# Editing a minibinder against a glyoxalase-family protein

The target is a glyoxalase/fosfomycin resistance/dioxygenase domain-containing protein from Robiginitomaculaceae.

Target sequence: MHGLRLNQVTLGAIDFAASVLFYQNLGLKLIVDSAPRYARFEFPASAEVSDPATLSLHGVEAGWTAPADWPLIYFEVDDVAEFLTDAGIVPLASPEMKSYLWEEADILDPSGNKIRIFKAGAARRFPPWRID

Starting binder: GSSPGERTVDFEHRGKLYRLTVSEEDLRVVNLDDPSEPLTTKKIVFYAQYAAMERSGLALFPYMNTETEEGRRELARAVLEALRRAREEEERRR

Predicted structure:
């Protein structure tokens, strides 16, 4: 019996085609295409992840607005600034190292969904203040 | 604008000095501190947007498919317009 796993995030998409291109540009693989109402992507596999999470888009009307603050969605990368320059995406503010040892920068997708691009490495699960 | 339609903007990013040259047909970026730095099309897109936002205070809100030449031309026009508006706003304040 396996415990629960966080495996999918769902976001609204106002300009559905633009949203699909945006997530493909971030490196996600389109695995279900039911445009303009629905699409599903798989995150890239890595040495640490053999069963990658997914992201889905649901088409929404132009009057829809994304939540501004919460829930906060995090995408981990190996280098925040390099990832964003390679993707051609300017973050809302320059990447910043936080006191909790994470480097972070926030971006907006075409529909106003906020995504936090971050690098934490070992500090994601094993910070010096981890409760043992 | 009325000049040959080409604009040049110098800007800093992560401690390096860059030069953006933009016209309705073209976007070019050079690292002035290291002219041999290879810049992919997506990095050029990044720097053009960054420079425009820094100068104008505006985010480039409409998403453009910069994987196509047409989308990159649309970006070039948006960058030029942002720079033009920044110049006009500065003149209006004086």
């Amino acid at each position: 019996m396996h415990g629960l796993r966080l495996n999918q995030v769902t976001l609204g998409a106002i300009d559905f085609a633009a949203s699909v291109l945006f997530y493909q540009n971030l490196g996600l693989k389109l695995i279900v295409d039911s445009a303009p109402r629905y699409a599903r992507f798989e995150f890239p596999a890595s040495a640490e992840v053999s069963d990658p999470a997914t992201l889905s888009l649901h088409g929404v009307e132009a009057g829809w607005t994304a939540p501004a603050d919460w829930p906060l969605i995090y995408f981990e990368v190996d280098d925040v600034a390099e990832f964003l320059t390679d993707a051609g995406i300017v973050p809302l503010a320059s990447p910043e190292m936080k006191s909790y040892l994470w480097e972070e920068a926030d971006i907006l997708d075409p529909s106003g969904n906020k995504i936090r691009i971050f690098k934490a490495g070992a500090a994601r699960r094993f910070p010096p203040w981890r409760i043992d | 604008g009325s000049s040959p339609g080409e604009r040049t903007v110098d800007f800093e990013h992560r401690g390096k000095l860059y030069r953006l040259t933009v016209s309705e047909e073209d976007l070019r970026v050079v690292n002035l501190d290291d002219p041999s730095e290879p810049l992919t099309t997506k990095k050029i897109v990044f720097y053009a947007q960054y420079a425009a936002m820094e100068r104008s205070g505006l985010a480039l809100f409409p998403y453009m498919n910069t994987e196509t030449e047409e989308g990159r031309r649309e970006l070039a026009r948006a960058v030029l317009e942002a720079l033009r508006r920044a110049r006009e706003e500065e003149e209006r304040r004086r």

All structures and binding effects described here are computed predictions, and none has been measured.

## Design 1: K42S/N65I

In the starting binder, our first parent, Lys42 on helix 1 hydrogen-bonds to target Asn25 and rests against Asp86 and Ala87. The binder's loop residue Asn65 touches target Leu21.

The pair is predicted to bind more weakly, and no reliable pose emerges. Serine is probably too short to replace lysine's contacts, though either edit could be responsible.

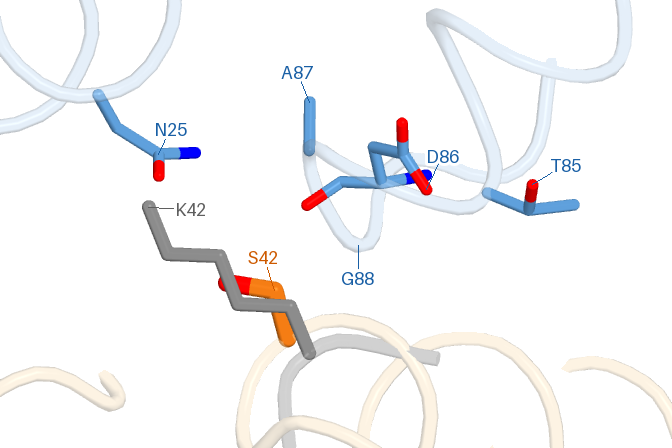
K42S, with the old side chain in gray, the new one in orange, and target residues including Asn25, Asp86 and Ala87 in blue. Only one of the repeated predictions is pictured each time, with dashes for its possible hydrogen bonds; the discussion ignores those that don't recur across predictions.

## Design 2: F46L

Binder Phe46, on helix 1, lies against target Leu84, Thr85, Gly88, Ile89 and Val90, where a helix runs into a loop.

With leucine, the design is predicted to bind far more weakly and cannot be placed with confidence. Leucine is still hydrophobic, so the likely loss is the ring's broad, flat surface.

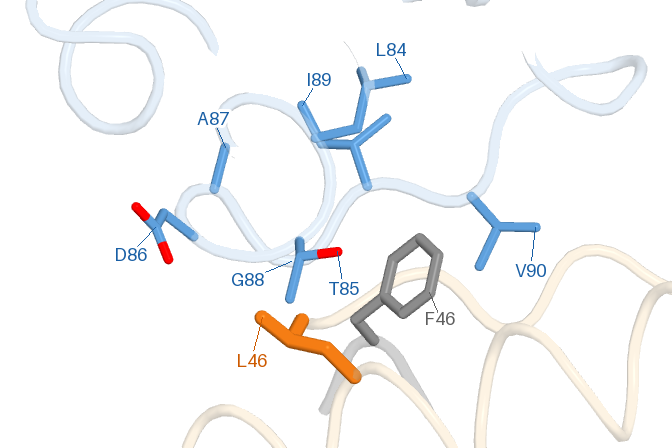
F46L beside the target stretch from Leu84 to Val90.

## Design 3: K42R

This edit keeps the positive charge of binder Lys42, which contacts target Asn25, Asp86 and Ala87.

The variant is predicted to bind far more weakly. There is no dependable pose to inspect, but arginine's wider guanidinium group may fit less well between these residues than lysine's slim tip.

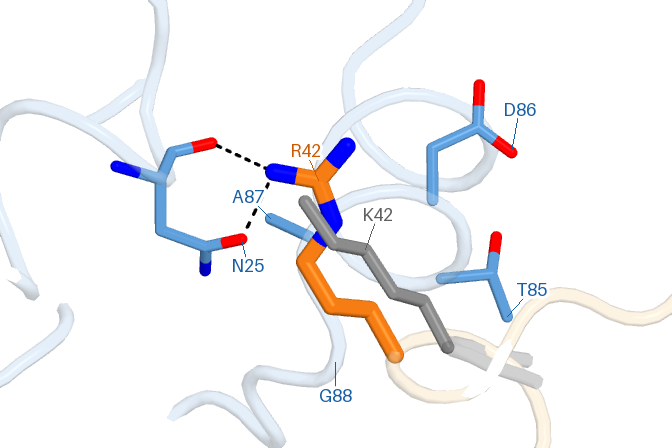
K42R near target Asn25, Asp86 and Ala87.

## Design 4: Y50W/Y63T

Two binder tyrosines change. Tyr50 on helix 1 touches target Val90, and Tyr63 in a loop covers target Ala18, Phe22 and Pro110.

Together they give a design predicted to bind far more weakly, with uncertain placement. Threonine may leave that hydrophobic patch uncovered, or tryptophan may crowd Val90.

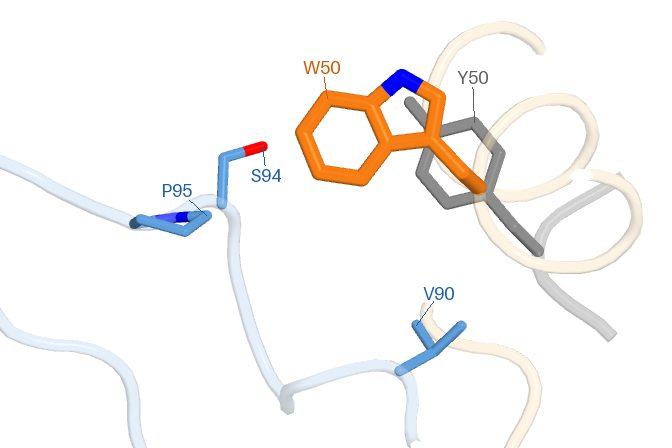
Y50W with target Val90, Ser94 and Pro95.

## Design 5: F46R

Arginine replaces the binder's Phe46 ring, which spans the target surface from Leu84 to Val90.

This design is predicted to bind far more weakly, and its contacts cannot be trusted. A plausible cause is the cost of stripping water from a charged group on a largely nonpolar surface.

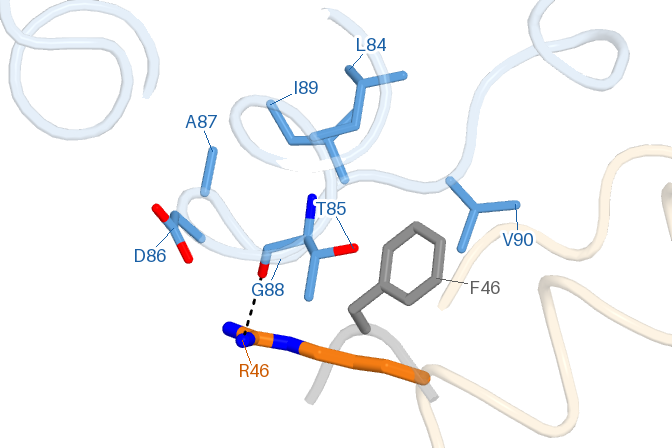
F46R facing target Leu84, Thr85, Gly88, Ile89 and Val90.

## Design 6: H13L/R14W

His13, on the binder's first strand, only grazes target Thr85. Its loop neighbor Arg14 leans on target Ala81.

With both made hydrophobic, the binder is predicted to bind far more weakly and has no clear docking position. Target Asp79 and Glu82 are close by, so losing a positive charge may matter, although the edits are not separated.

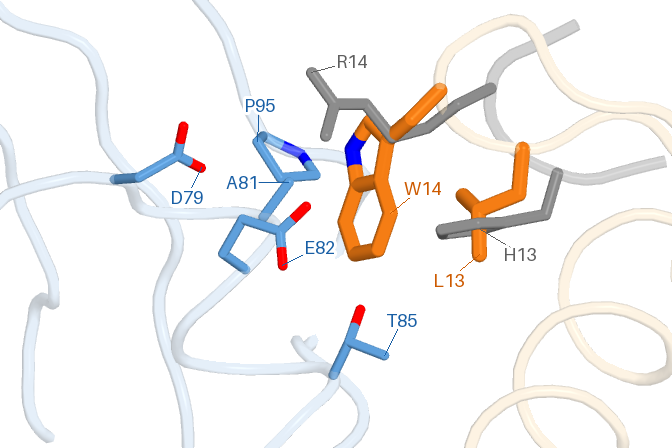
H13L/R14W near target Asp79, Ala81, Glu82 and Thr85.

## Design 7: F46I

Isoleucine takes over from binder Phe46 against target Leu84, Thr85 and the Gly88 to Val90 loop.

The result is predicted to bind far more weakly, without a credible pose. As with leucine, a branched aliphatic chain probably cannot lie across the backbone around Gly88 as a ring can.

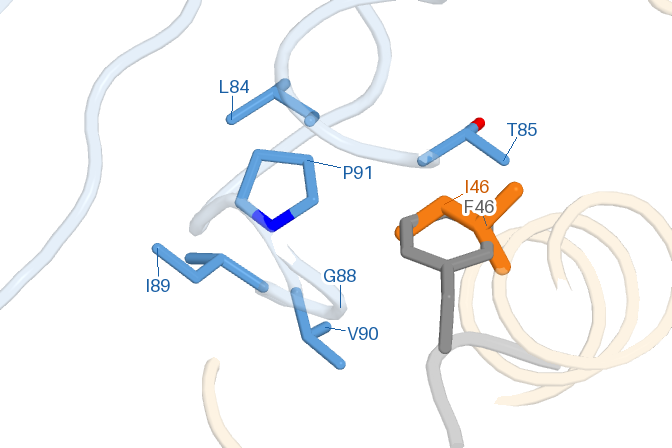
F46I with target Leu84, Thr85 and Gly88 through Pro91.

## Design 8: K43N/Y50L

On the binder's helix 1, Lys43 forms a salt bridge with target Asp86, while Tyr50 meets target Val90.

This combination is predicted to bind far more weakly, and the new contacts are unresolved. Asparagine gives up the charge pair and leucine gives up aromatic surface, so either could contribute.

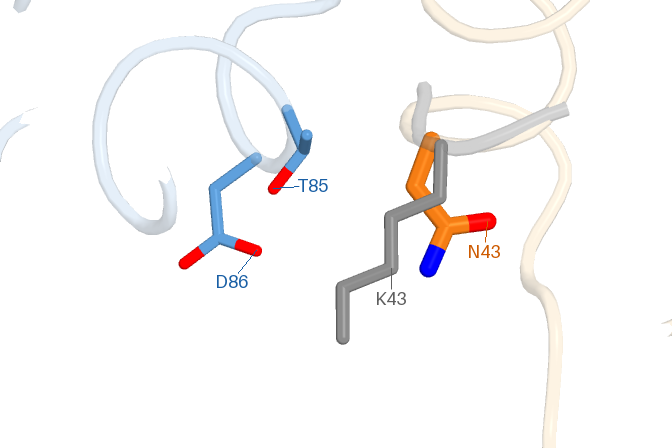
K43N laid onto the parent's pose, beside target Thr85 and Asp86.

## Design 9: M53R/N65H

Binder Met53 on helix 1 sits against target Val90, and binder Asn65 against target Leu21.

The design is predicted to bind more tightly and becomes the parent. Arg53 hydrogen-bonds to the backbone of target Pro91 and Leu92, while His65 holds no lasting contact. Binder Tyr63 also trades target Ala18 for Asp109. Arginine suits exposed loop carbonyls, which could explain the gain, but neither edit is isolated here.

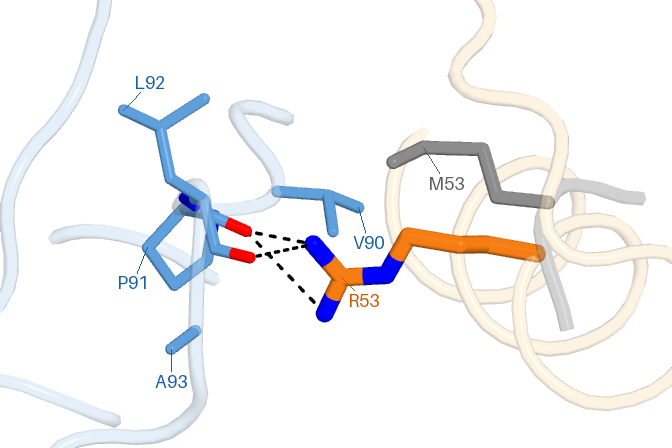
M53R alongside target Val90, Pro91, Leu92 and Ala93.

## Design 10: Y47L/F61L

Leucine replaces binder Tyr47 on helix 1 and Phe61 in a loop, neither of which touches the target consistently.

The variant is predicted to bind far more weakly and yields no trustworthy pose. Direct contacts don't explain this. One or both rings may support the binder's own shape.

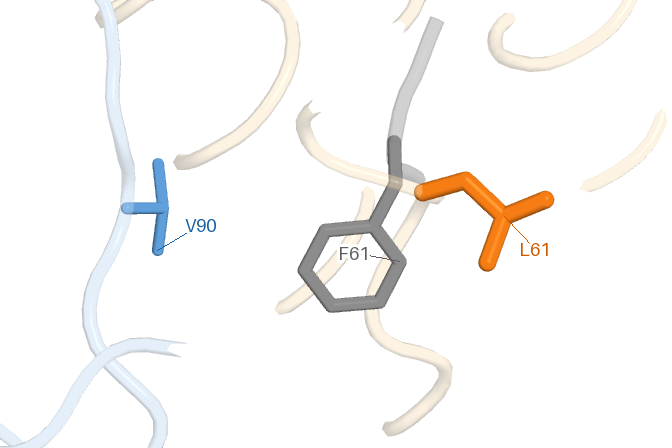
F61L shown with target Val90.

## Design 11: F46L

The leucine edit returns on the parent carrying M53R/N65H, where binder Phe46 still covers target Leu84, Thr85 and Gly88 to Val90.

Again the design is predicted to bind far more weakly, with its placement in doubt. The hydrogen bonds available from binder Arg53 apparently cannot make up for the ring.

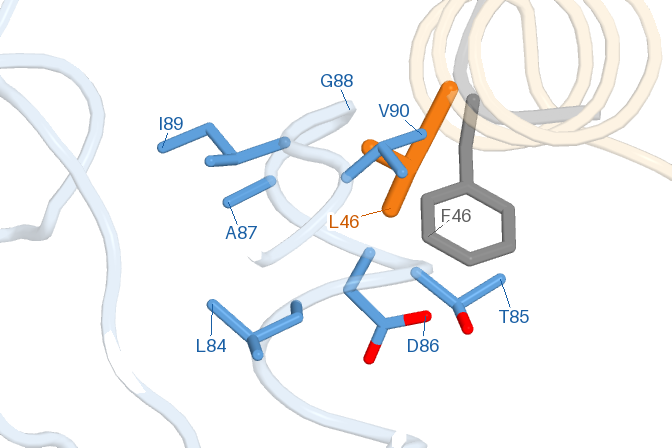
F46L overlaid on the parent's pose, with target Leu84 through Val90.

## Design 12: L60R/Y63W

Both edits are at binder loop positions. Leu60 has no stable target contact, whereas Tyr63 touches target Phe22, Asp109 and Pro110.

Predicted to bind more tightly, this design is the new parent. Trp63 rests on target Phe22 and Pro110, and Arg60 just brushes target Leu92 and Leu108. Binder Gln49 loses a hydrogen bond to the backbone of target Gly88. The larger indole may cover the hydrophobic patch better, though Arg60 could share the credit.

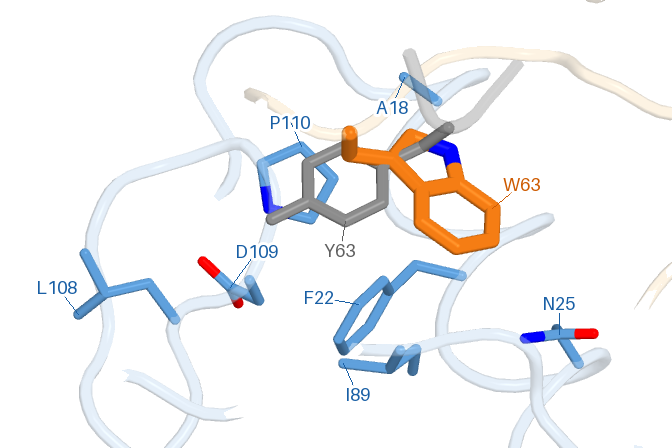
Y63W among target Ala18, Phe22, Asp109 and Pro110.

## Design 13: R14K/Q49I

In this parent, binder Arg14 makes a salt bridge with target Asp79 and touches Ala81. Gln49, on the binder's helix 1, contacts target Val90.

The edited binder is predicted to bind far more weakly, and no convincing complex forms in the prediction. The shorter lysine may reach Asp79 poorly, or the branched isoleucine may sit awkwardly by the target loop.

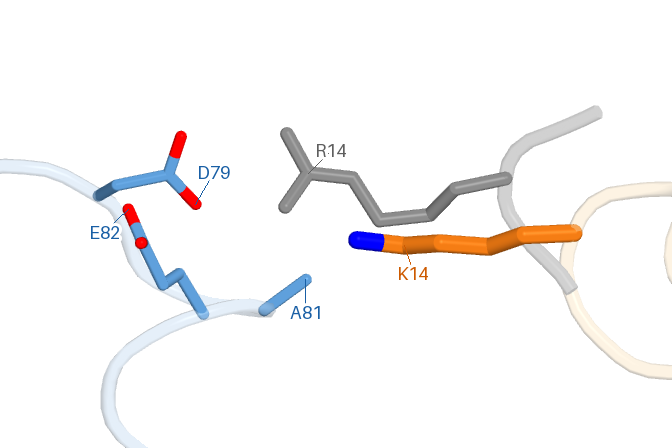
R14K with target Asp79, Ala81 and Glu82.

## Design 14: R53M

Binder Arg53 touches target Val90 and hydrogen-bonds to the backbone of Pro91 and Leu92. This edit restores the starting methionine.

The design is predicted to bind about as tightly as the parent, which keeps Arg53. Met53 retains the Val90 contact, and binder Gln49 regains its hydrogen bond to the backbone of target Gly88. That exchange may offset the loss, and it cautions against crediting design 9 to arginine alone.

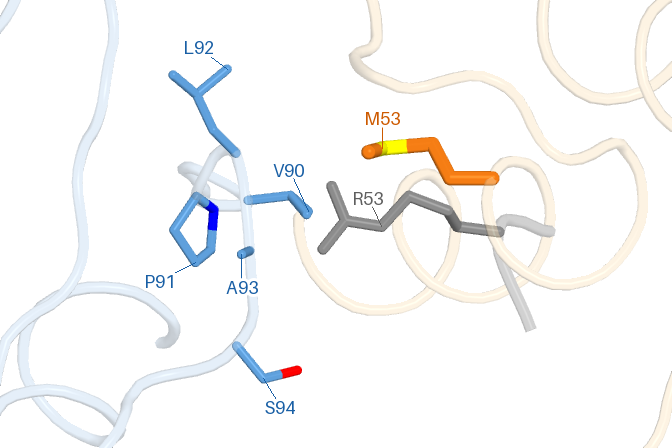
R53M next to target Val90 through Ser94.

## Design 15: R14Y/H65V

Binder Arg14 pairs with target Asp79 and touches Ala81, while binder His65 now lies against target Ala18 and Leu21.

With both replaced, the design is predicted to bind far more weakly and lacks a reliable pose. Tyrosine cannot form the salt bridge, which is a likely factor, but valine's effect is mixed in.

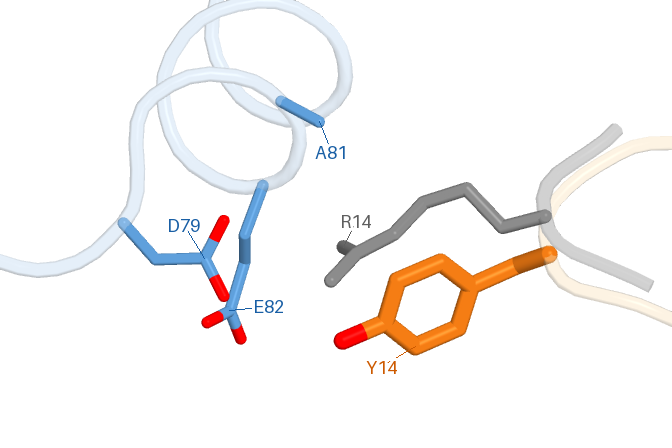
R14Y placed on the parent's pose, near target Asp79, Ala81 and Glu82.

## Design 16: H65N

Binder His65, in contact with Ala18 and Leu21 on a target helix, goes back to the starting asparagine.

This single edit gives a design predicted to bind more tightly, and it is carried forward. Asn65 only skims Leu21, so the contacts don't account for the gain. A smaller polar residue might let the loop holding binder Trp63 settle better.

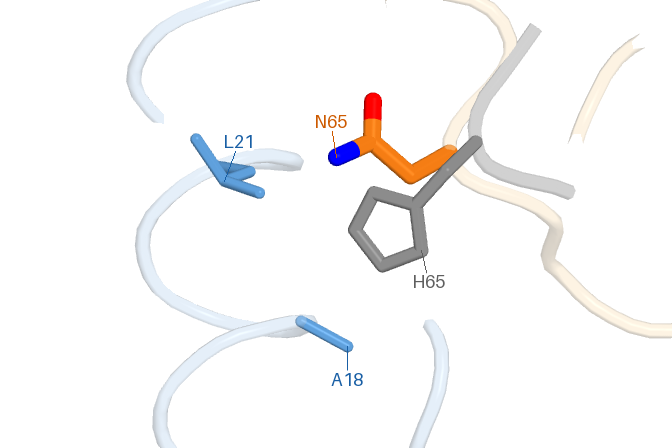
H65N opposite target Ala18 and Leu21.

## Design 17: K43Q

Neutral glutamine replaces binder Lys43, the salt-bridge partner of target Asp86.

The variant is predicted to bind more tightly and takes over as parent. Gln43 hydrogen-bonds to Asp86 and lies against target Thr85, and binder Arg53 picks up contact with target Val90. An exposed salt bridge often contributes little, so an amide that both bonds and packs may be the better fit. The shorter asparagine in design 8 may have lacked the reach, or Y50L may have caused that loss.

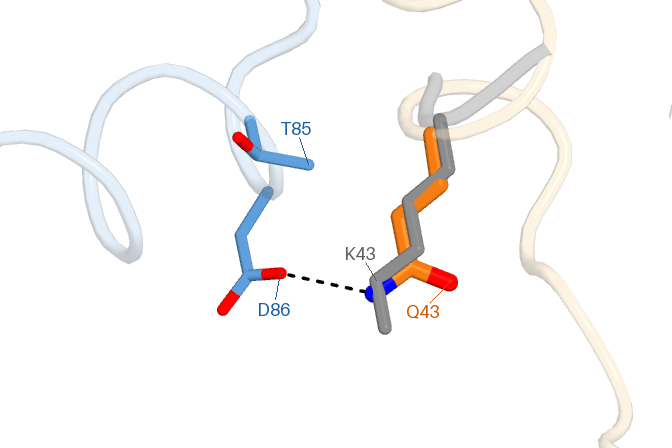
K43Q beside target Thr85 and Asp86.

## Design 18: K42R/R60D

Binder Lys42 hydrogen-bonds to target Asn25 and lies along Asn25, Asp86 and Ala87. Binder Arg60 lightly touches target Leu92 and Leu108.

The pair is predicted to bind more weakly. Arg42 keeps Asn25 and Ala87 but loses Asp86, and Asp60 only grazes Leu92. Binder Trp63 loses contact with target Leu21, while binder Gln49 gains target Val90. Design 3 makes K42R a suspect, though the charge reversal at position 60 may also cost something.

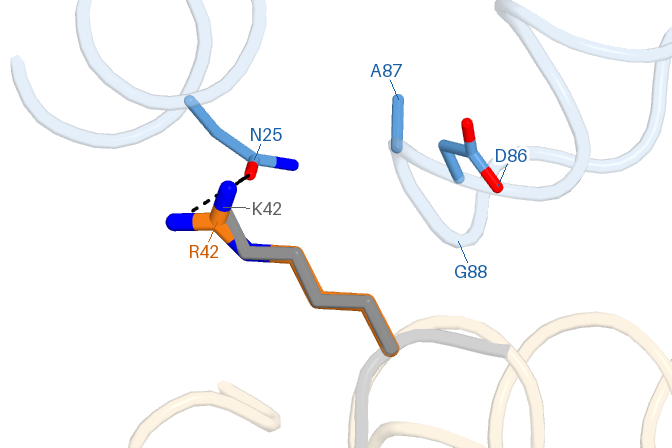
K42R with target Asn25, Asp86, Ala87 and Gly88.

## Design 19: F46H

Histidine puts a smaller, polar ring where binder Phe46 meets target Leu84, Thr85, Gly88, Ile89 and Val90.

This design is predicted to bind far more weakly. His46 keeps most of the packing and hydrogen-bonds to Thr85 and the backbone of Leu84 and Ile89, while binder Gln49 gains contact with Val90. Those bonds probably fail to repay the cost of burying a polar ring.

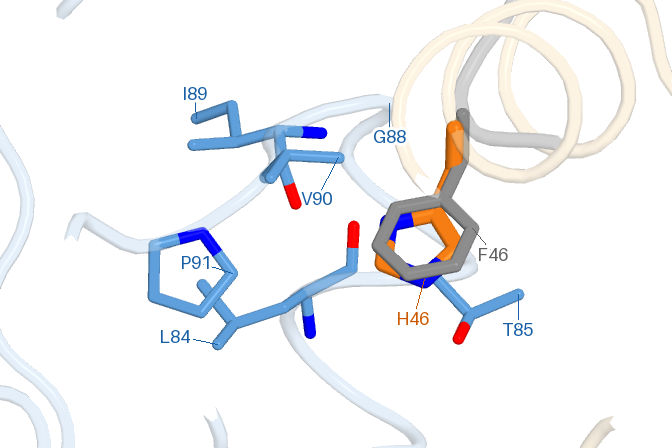
F46H against target Leu84, Thr85, Gly88, Ile89 and Val90.

## The final design and what this target wants

The best overall is design 17, which carries K43Q/M53R/L60R/Y63W. It is predicted to bind far more tightly than the start, and its interface is modelled with confidence.

Final binder: GSSPGERTVDFEHRGKLYRLTVSEEDLRVVNLDDPSEPLTTKQIVFYAQYAARERSGLARFPWMNTETEEGRRELARAVLEALRRAREEEERRR

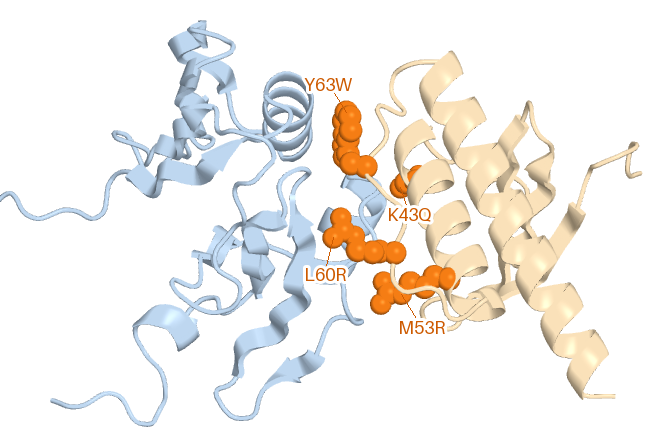
The final complex, with the target in pale blue, the binder in pale orange, and side chains that differ from the start as orange spheres.

Above all, the predictions favor phenylalanine at binder position 46, lying over the target's Leu84 to Val90 segment. Aliphatic, charged and polar-ring replacements are all expected to weaken binding greatly. Beside it, binder Val45 touches target Gly88 and binder Tyr47 touches target Thr85.

Around that center, the predictions favor long polar side chains on the binder: Lys42 for target Asn25, Gln43 for target Thr85 and Asp86, and probably Arg14 for target Asp79, although Arg14 is never edited alone. Binder position 53 accepts arginine or methionine against target Val90. A large aromatic at binder position 63 appears to suit the hydrophobic patch, where the final Trp63 meets target Ala18, Leu21 and Pro110. Alongside it, asparagine is preferred to histidine at position 65.

The predictions argue against swapping binder Lys42 for arginine, removing the Tyr47 and Phe61 rings together, or trading hydrophobic surface at position 46 for extra hydrogen bonds.